The binder, an antibody Fv, covered a largely helical surface on a DUF6922 domain-containing protein from Bacteroidota, where hydrophobic side chains lay among charged ones. All structures and outcomes described here were computed, and none was measured.

Target sequence: MKNKDENSKKDIQEEKLSPDISLLRSAVFWDTDINKIDWQKQKRAVIQRVFERGNDFERDVITHFYGSETINRILNEL

Starting design: VH: EVQLVESGGGLVQPGGSLRLSCAASGFTLTDYYMHWVRQAPGKGLEWVAVVLVIFSLTNYADSVKGRFTISADTSKNTAYLQMNSLRAEDTAVYYCSRKDLNSDVQLDYWGQGTLVTVSS VL: DIQMTQSPSSLSASVGDRVTITCRASQDIGDDLAWYQQKPGKAPKLLIYSATTLQSGVPSRFSGSRSGTDFTLTISSLQPEDFATYYCQQNFYSSRIRTFGQGTKVEIK

A model of the two together, with the target as the first chain:
């Protein structure tokens, strides 16, 4: 049995640095250069902004990127 | 011209399985949410499931969760509803519909429906 | 889960009458409510979304309003083609699901 778990681990450890920014309207981030966002360090602010000002698809984009557990945790803290 | 055509309905015994198809034309599935909504004879509408096709993200009504699976095949521009462990209460006309990603417009196009009858 | 309670279950009215149909959400859903019309043997047709926004191609005699968790569909002057069943549907994002009201059948005298 060879290395199928290792391939799965590689897939898990390959983390995207950002969502597909083309799927997010610039108007949601009107006060910020979207290309300069640190998506990990600023995730709380991003989630708050998208859930306050985004449409449902944009909420799904961010949920797909961060994962439902992270989204739910942060939204419960706000 | 936007069209949604459901197919695959029919008579099936309780505990059986059936796969419904929703063939889409005039638009690309990856630009939409695809929904299934059903209506039992003489009854109101019941939402069943949704898929956000670009990410394969799904949600289900509690009444079907664990038994039904919504999916899409982008190469065929077709959405599907796999129905397992069918019950008499699943008897209904099943509609597929779409929702635009980029607006607040809701289910604006619907197919004609396909009838599923679950009976001994 | 969010329940949508629609009333009345049916009504009869004459051509030209003002008709109102109400739908109440069991919790705050903001403006995340749509109205659909369904004629016998046909698929539903979207009339109104976001509680008050009229879908393209829908006659202006249809309108929607909201007061808290109470939503109203109004037909200002009923026409013969408005004989149908009307459904509200919530699309509140956090519910992750959609819920229809039970429907209101409008019969024309």
């Amino acid at each position: 049995m060879k290395n199928k778990d290792e391939n799965s681990k590689k897939d898990i450890q390959e983390e995207k640095l950002s969502p597909d920014i083309s799927l997010l309207r610039s108007a949601v981030f009107w006060d910020t250069d979207i290309n300069k966002i640190d998506w990990q360090k600023q995730k709380r602010a991003v989630i708050q902004r998208v859930f306050e000002r985004g449409n449902d698809f944009e909420r799904d984009v961010i949920t797909h990127f961060y994962g439902s557990e992270t989204i739910n945790r942060i939204l419960n803290e706000l | 011209e936007v069209q949604l055509v459901e197919s695959g309905g029919g008579l099936v015994q309780p505990g059986g399985s059936l796969r419904l198809s929703c063939a889409a034309s005039g638009f690309t599935l990856t630009d939409y949410y695809m929904h299934w909504v059903r209506q039992a004879p003489g009854k109101g509408l019941e939402w069943v499931a949704v898929v956000l096709v670009i990410f394969s993200l799904t949600n289900y009504a509690d009444s079907v969760k664990g038994r039904f699976t919504i999916s899409a095949d982008t190469s065929k521009n077709t959405a599907y509803l796999q129905m397992n462990s069918l019950r008499a209460e699943d008897t209904a006309v099943y509609y597929c519909s779409r929702k635009d990603l980029n607006s607040d417009v809701q289910l604006d196009y619907w197919g004609q429906g396909t009838l599923v009858t679950v009976s001994s | 889960d969010i329940q949508m309670t629609q009333s009345p279950s049916s009504l009869s009215a004459s051509v030209g009458d003002r008709v109102t149909i109400t739908c109440r959400a069991s919790q705050d859903i903001g403006d995340d409510l749509a109205w659909y019309q369904q004629k016998p043997g046909k698929a539903p047709k979207l009339l109104i979304y976001s509680a008050t926004t009229l879908q393209s191609g829908v006659p202006s005699r249809f309108s929607g309003s909201r007061s808290g968790t109470d939503f109203t569909l109004t037909i200002s002057s009923l026409q013969p083609e408005d004989f149908a069943t009307y459904y509200c549907q919530q699309n509140f994002y956090s519910s992750r699901i959609r819920t229809f009201g039970q429907g209101t059948k409008v019969e024309i005298k």

Numbering ran sequentially along each chain rather than by an antibody scheme. Binder residues are marked heavy or light, and unmarked residues belong to the target.

In the starting model, heavy Tyr33 (CDR-H1) and light Tyr93 (CDR-L3) hydrogen-bonded to target Asp60, and light Arg96 formed a salt bridge with it. Light Tyr93 also packed against Phe51, Asp56, Arg59 and Asp60. Heavy Tyr33 and heavy Leu52 (CDR-H2) lay against Phe57 and Asp60, while heavy Leu101 (CDR-H3) met Phe57 alone. Further along CDR-H2, heavy Ile54 touched Leu23, and heavy Phe55 rested on Leu23, Val61 and His64. Each trial edited the best design so far, called the parent, and was compared with it.

In the first trial, light S94Y was predicted to be beneficial. The serine had made no consistent contact with the target, whereas the tyrosine reached Phe51. Covering this hydrophobic ring with a second aromatic side chain probably outweighed the loss of packing between heavy Tyr33 and Asp60. The variant became the parent.

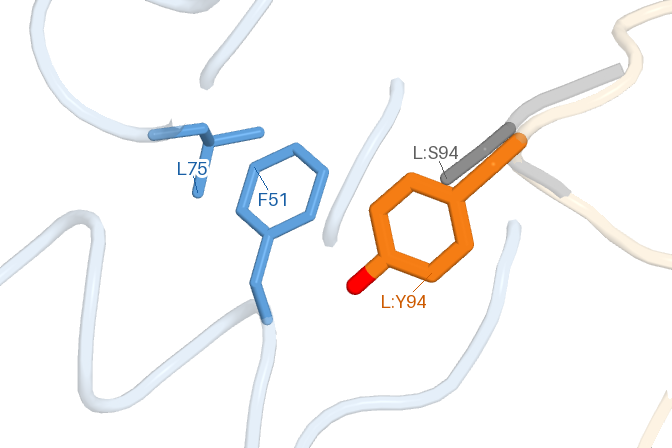
Light S94Y near target Phe51 and Leu75, with the old side chain in gray, the new one in orange and target residues in blue. Only one of the repeated predictions is pictured each time, with dashes for its possible hydrogen bonds; the discussion ignores those that don't recur across predictions.

Heavy I54G together with heavy L101V decreased predicted affinity, and neither was kept. Glycine, lacking a side chain, gave up the isoleucine's contact with Leu23, while the shorter valine still met Phe57. New packing by heavy Tyr33 and heavy Leu57 on Asp60, and by heavy Phe55 on Phe57, did not compensate. Reduced hydrophobic coverage was a plausible cause, but the two edits were not separated.

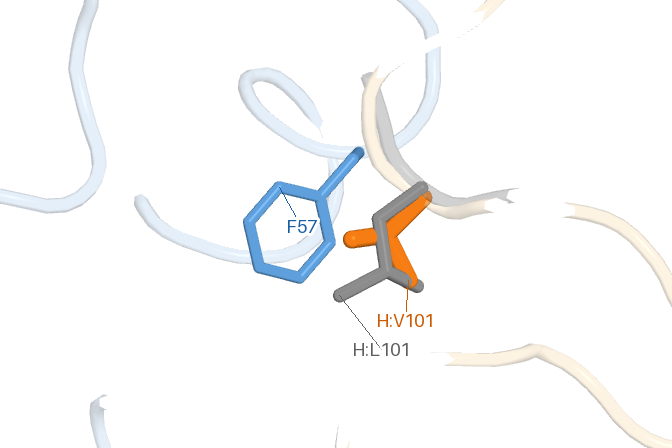
Heavy L101V beside target Phe57, with the old binder laid onto the new pose.

The design carrying heavy L101R and light Y93W was expected to be a stronger binder. The arginine lay against Phe57 as the leucine had, a pairing that can draw on both its aliphatic stem and the attraction of a cation to an aromatic ring. The tryptophan retained packing on Phe51, Asp56 and Arg59 and the hydrogen bond to Asp60, though it no longer packed on that residue. Heavy Tyr33 regained its packing on Asp60, and light Tyr94 extended to Leu75. Both edits were carried forward, with neither individually credited.

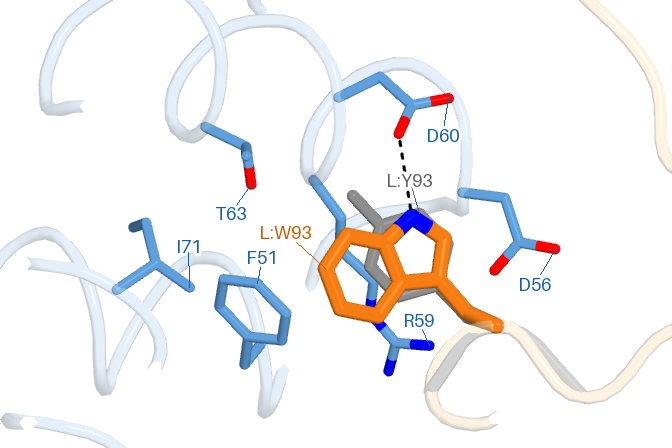
Light Y93W among target Phe51, Asp56, Arg59 and Asp60, with the old binder laid onto the new pose.

Heavy L57M was computed to be favorable. The leucine in this CDR-H2 position had only grazed Asp60 and His64, but the methionine settled against Asp60 and Thr63. Its longer, unbranched chain may have followed the helix surface more closely. This design became the new parent.

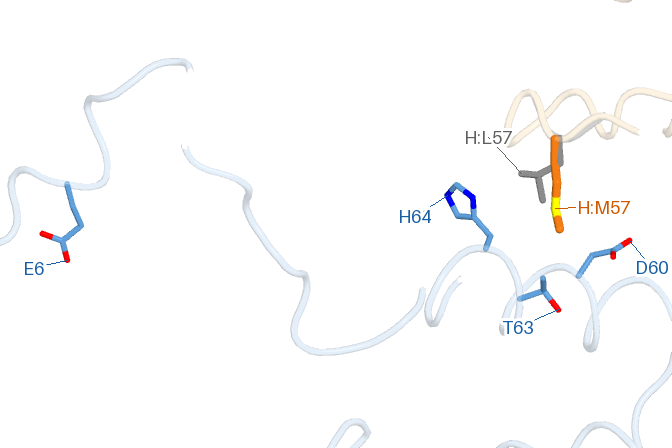
Heavy L57M near target Asp60, Thr63 and His64.

Predicted affinity decreased with light N91R and light W93V, so the parent stood. The arginine turned a marginal contact with Asp56 into a salt bridge. The valine, however, merely brushed Asp56, losing the tryptophan's packing on Phe51, Asp56 and Arg59 and its hydrogen bond to Asp60. The added charge pair apparently could not replace a broad ring, although the arginine was not tested alone.

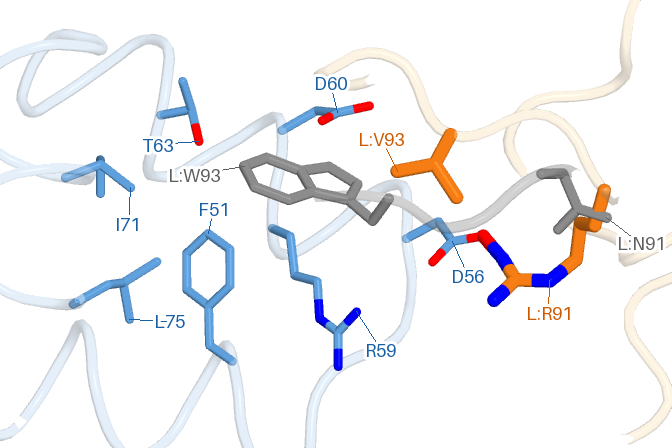
Light W93V and N91R, with target residues including Phe51, Asp56, Arg59 and Asp60.

Combining heavy F55S with light R96I was predicted to be strongly deleterious, and the pair was dropped. The serine removed the ring that had covered Leu23, Val61 and His64, and the isoleucine removed the charge that had paired with Asp60. The complex could not be modelled reliably, so no new contacts could be assigned. Either loss, or both, might have been responsible.

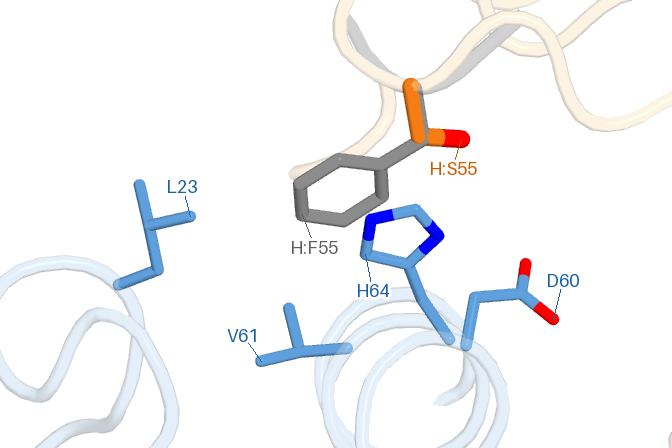
Heavy F55S near target Leu23, Asp60, Val61 and His64, with the variant laid onto the earlier design's pose.

Heavy F55Y gave what was expected to be a much weaker binder and was rejected. The tyrosine still lay on Val61 and His64, but neither it nor heavy Ile54 maintained contact with Leu23. Tyrosine differs from phenylalanine only by a hydroxyl, and that polar group may have been costly to accommodate in a mostly hydrophobic patch.

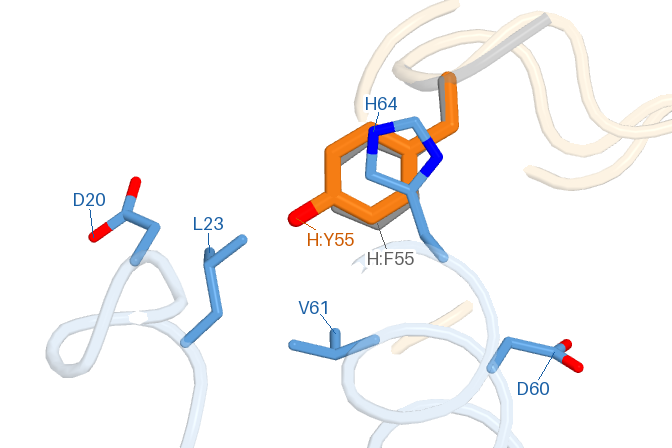
Heavy F55Y with target Asp20, Leu23, Asp60, Val61 and His64.

The next edit, heavy R101F, was computed to be unfavorable, and the arginine stayed. Both side chains packed against target Phe57, so the contacts did not explain the difference. The arginine's flexibility, or its positive charge near an acidic surface, might have contributed.

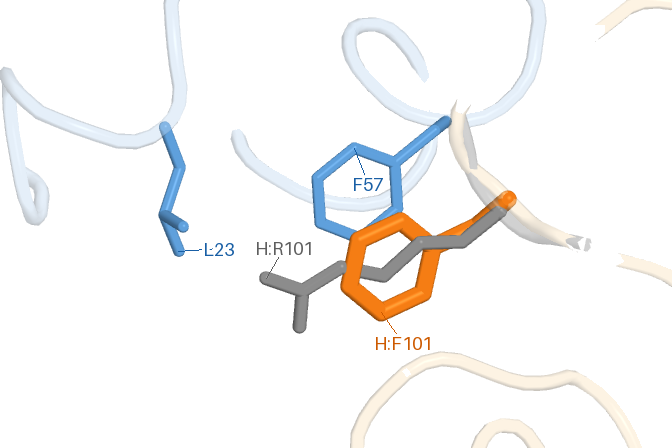
Heavy R101F near target Leu23 and Phe57.

With heavy M57F, predicted affinity decreased and the parent was retained. The ring touched Asp60 and Thr63 just as the methionine had, leaving no evident cause in the contacts. Since methionine had also been favored over leucine, a slender, flexible chain may have suited this site better than a branched or rigid one.

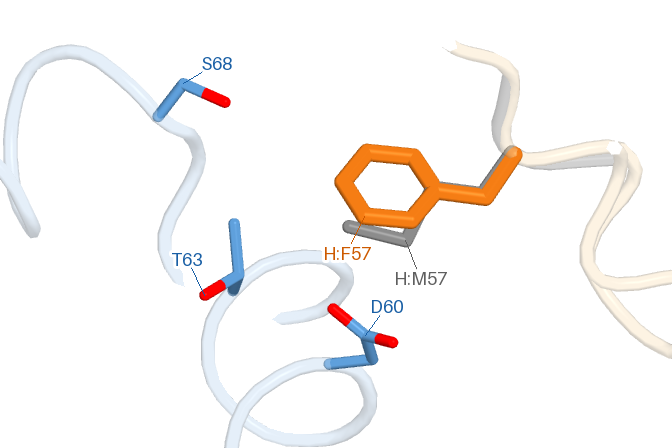
Heavy M57F near target Asp60, Thr63 and Ser68, with the old binder laid onto the new pose.

Heavy F55V was predicted to be deleterious and was not adopted. The valine packed on His64 and made a backbone hydrogen bond to it, but no longer reached Leu23 or Val61. Heavy Leu52 also lost its packing on Asp60. Although nonpolar, valine was probably too short to cover the patch.

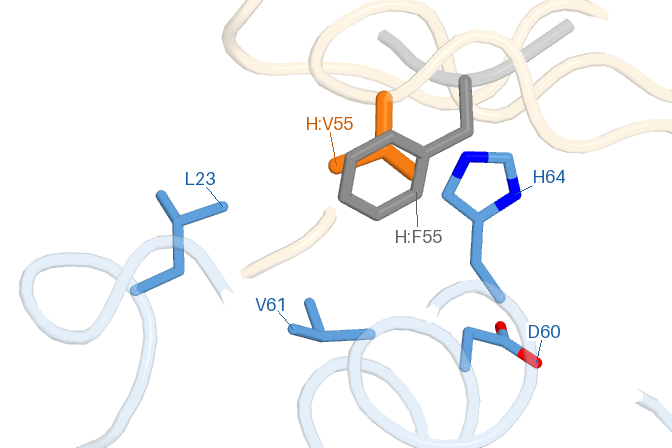
Heavy F55V with target Leu23, Asp60, Val61 and His64.

Heavy L55, introduced by the edit F55L, left predicted affinity essentially unchanged, and the parent kept its phenylalanine. The leucine packed on Val61 and His64, while both it and heavy Ile54 lacked contact with Leu23. The tyrosine variant had shown the same pattern and fared far worse, so losing Leu23 could not by itself explain that result. The comparison suggested that this position needed a sizeable, wholly nonpolar side chain, though not necessarily a ring.

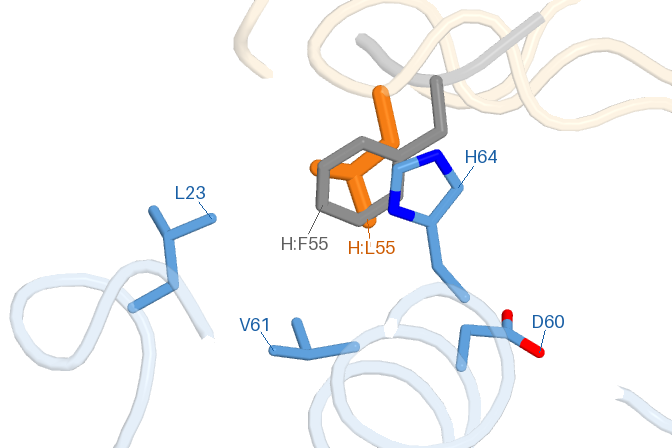
Heavy F55L with target Leu23, Asp60, Val61 and His64.

Heavy L52P paired with light Y94D was computed to be highly unfavorable, and both were discarded. The proline lost the leucine's hold on Phe57 and Asp60. The aspartate hydrogen-bonded to Ser68 and Asn72 instead of covering Phe51 and Leu75. The binder shifted, bringing heavy Tyr33 and heavy Phe55 onto Phe57 and heavy Lys99 into a salt bridge with Asp56. Meanwhile, heavy Met57 left Thr63, and light Trp93 came away from Asp56 and Arg59. Lost hydrophobic packing or a proline-constrained loop could have driven the change, but the edits were not tested separately.

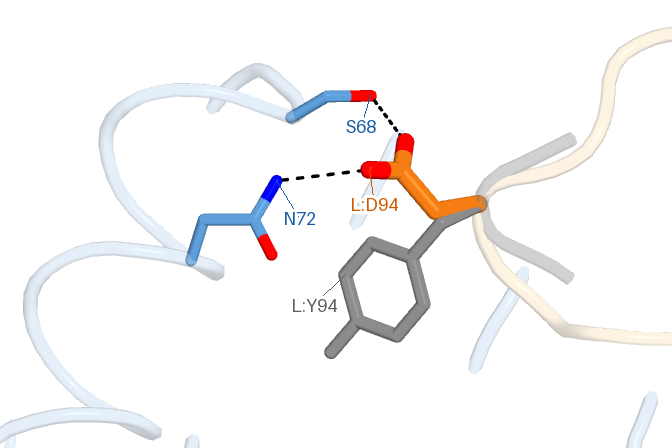
Light Y94D near target Ser68 and Asn72, with the old binder laid onto the new pose.

The light W93Q variant was expected to be a weaker binder and did not replace the parent. Glutamine made only glancing contact with Asp56 and Arg59, and it preserved neither the packing on Phe51 nor the hydrogen bond to Asp60. Its amide could in principle donate such a bond, which suggested that the site also depended on the reach and flat surface of an aromatic ring.

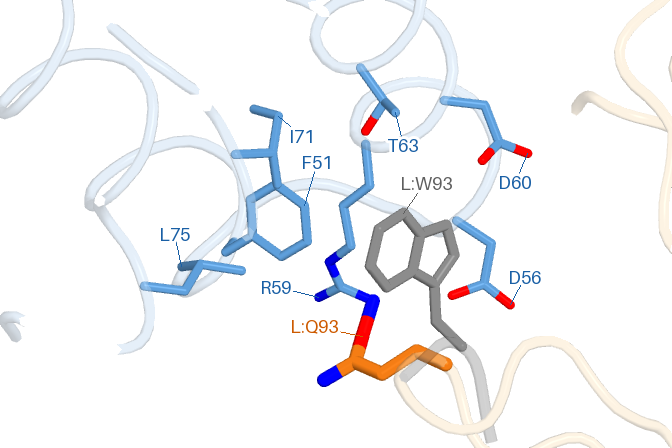
Light W93Q, with target residues including Phe51, Asp56, Arg59 and Asp60.

Predicted affinity decreased sharply with heavy F55H, which was set aside. No dependable binding arrangement emerged, so the histidine's contacts were unknown. Replacing the phenylalanine on Leu23, Val61 and His64 with a smaller, polar ring probably suited the patch poorly, in keeping with the tyrosine result.

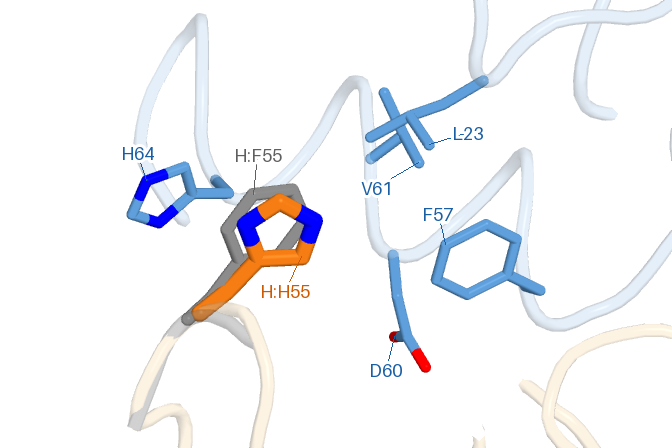
Heavy F55H near target Leu23, Phe57, Val61 and His64, with the variant laid onto the earlier design's pose.

Heavy Y33T was predicted to be severely deleterious and was not kept. The tyrosine had both packed on Asp60 and hydrogen-bonded to it, whereas the short threonine made no stable target contact. The salt bridge from light Arg96 to Asp60 also disappeared, as did the contact between heavy Ile54 and Leu23. The tyrosine therefore seemed to support the surrounding interface as well as its own contacts.

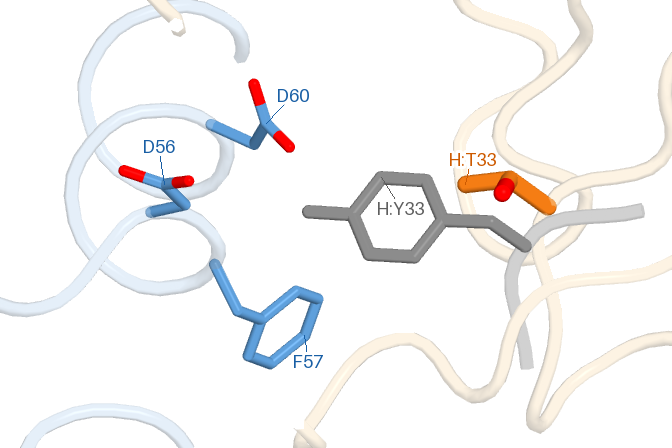
Heavy Y33T near target Asp56, Phe57 and Asp60.

The best design overall was the parent established in the fourth trial, carrying heavy L57M and L101R and light Y93W and S94Y. Its interface was modelled with confidence, and it was expected to be a much stronger binder than the starting design.

Final design: VH: EVQLVESGGGLVQPGGSLRLSCAASGFTLTDYYMHWVRQAPGKGLEWVAVVLVIFSMTNYADSVKGRFTISADTSKNTAYLQMNSLRAEDTAVYYCSRKDRNSDVQLDYWGQGTLVTVSS VL: DIQMTQSPSSLSASVGDRVTITCRASQDIGDDLAWYQQKPGKAPKLLIYSATTLQSGVPSRFSGSRSGTDFTLTISSLQPEDFATYYCQQNFWYSRIRTFGQGTKVEIK

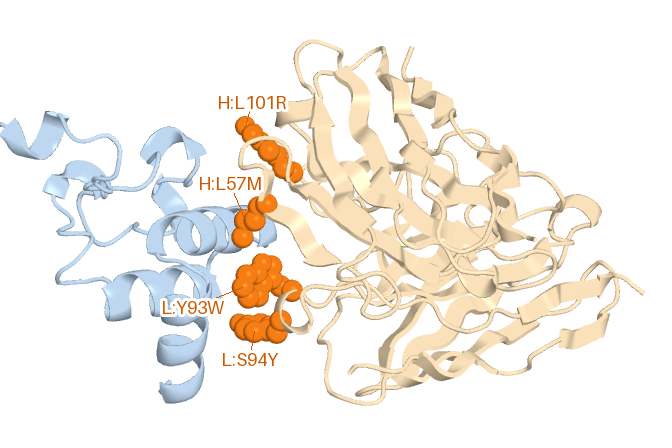
The final complex, with the target in pale blue, the binder in pale orange and side chains that differ from the start as orange spheres.

Overall, the predictions favored a binder that surrounded target Asp60 with polar partners and covered the hydrophobic residues on either side. Asp60 was served by hydrogen bonds from heavy Tyr33 and light Trp93 and a salt bridge from light Arg96. On one side, large aromatics at light 93 and 94 covered Phe51, with the tyrosine also reaching Leu75. On the other, the patch around Val61 and His64 called for phenylalanine or leucine at heavy 55. Flexible side chains were preferred to phenylalanine at heavy 57, where methionine met Asp60 and Thr63, and at heavy 101, where arginine met target Phe57. Heavy Leu52, heavy Ile54 and light Arg96 were changed only in paired edits, so the case for keeping them was less direct. The predictions argued against polar or short side chains at heavy 55, against shrinking heavy 33 or light 93, and against giving up broad packing in exchange for a new salt bridge or hydrogen bond.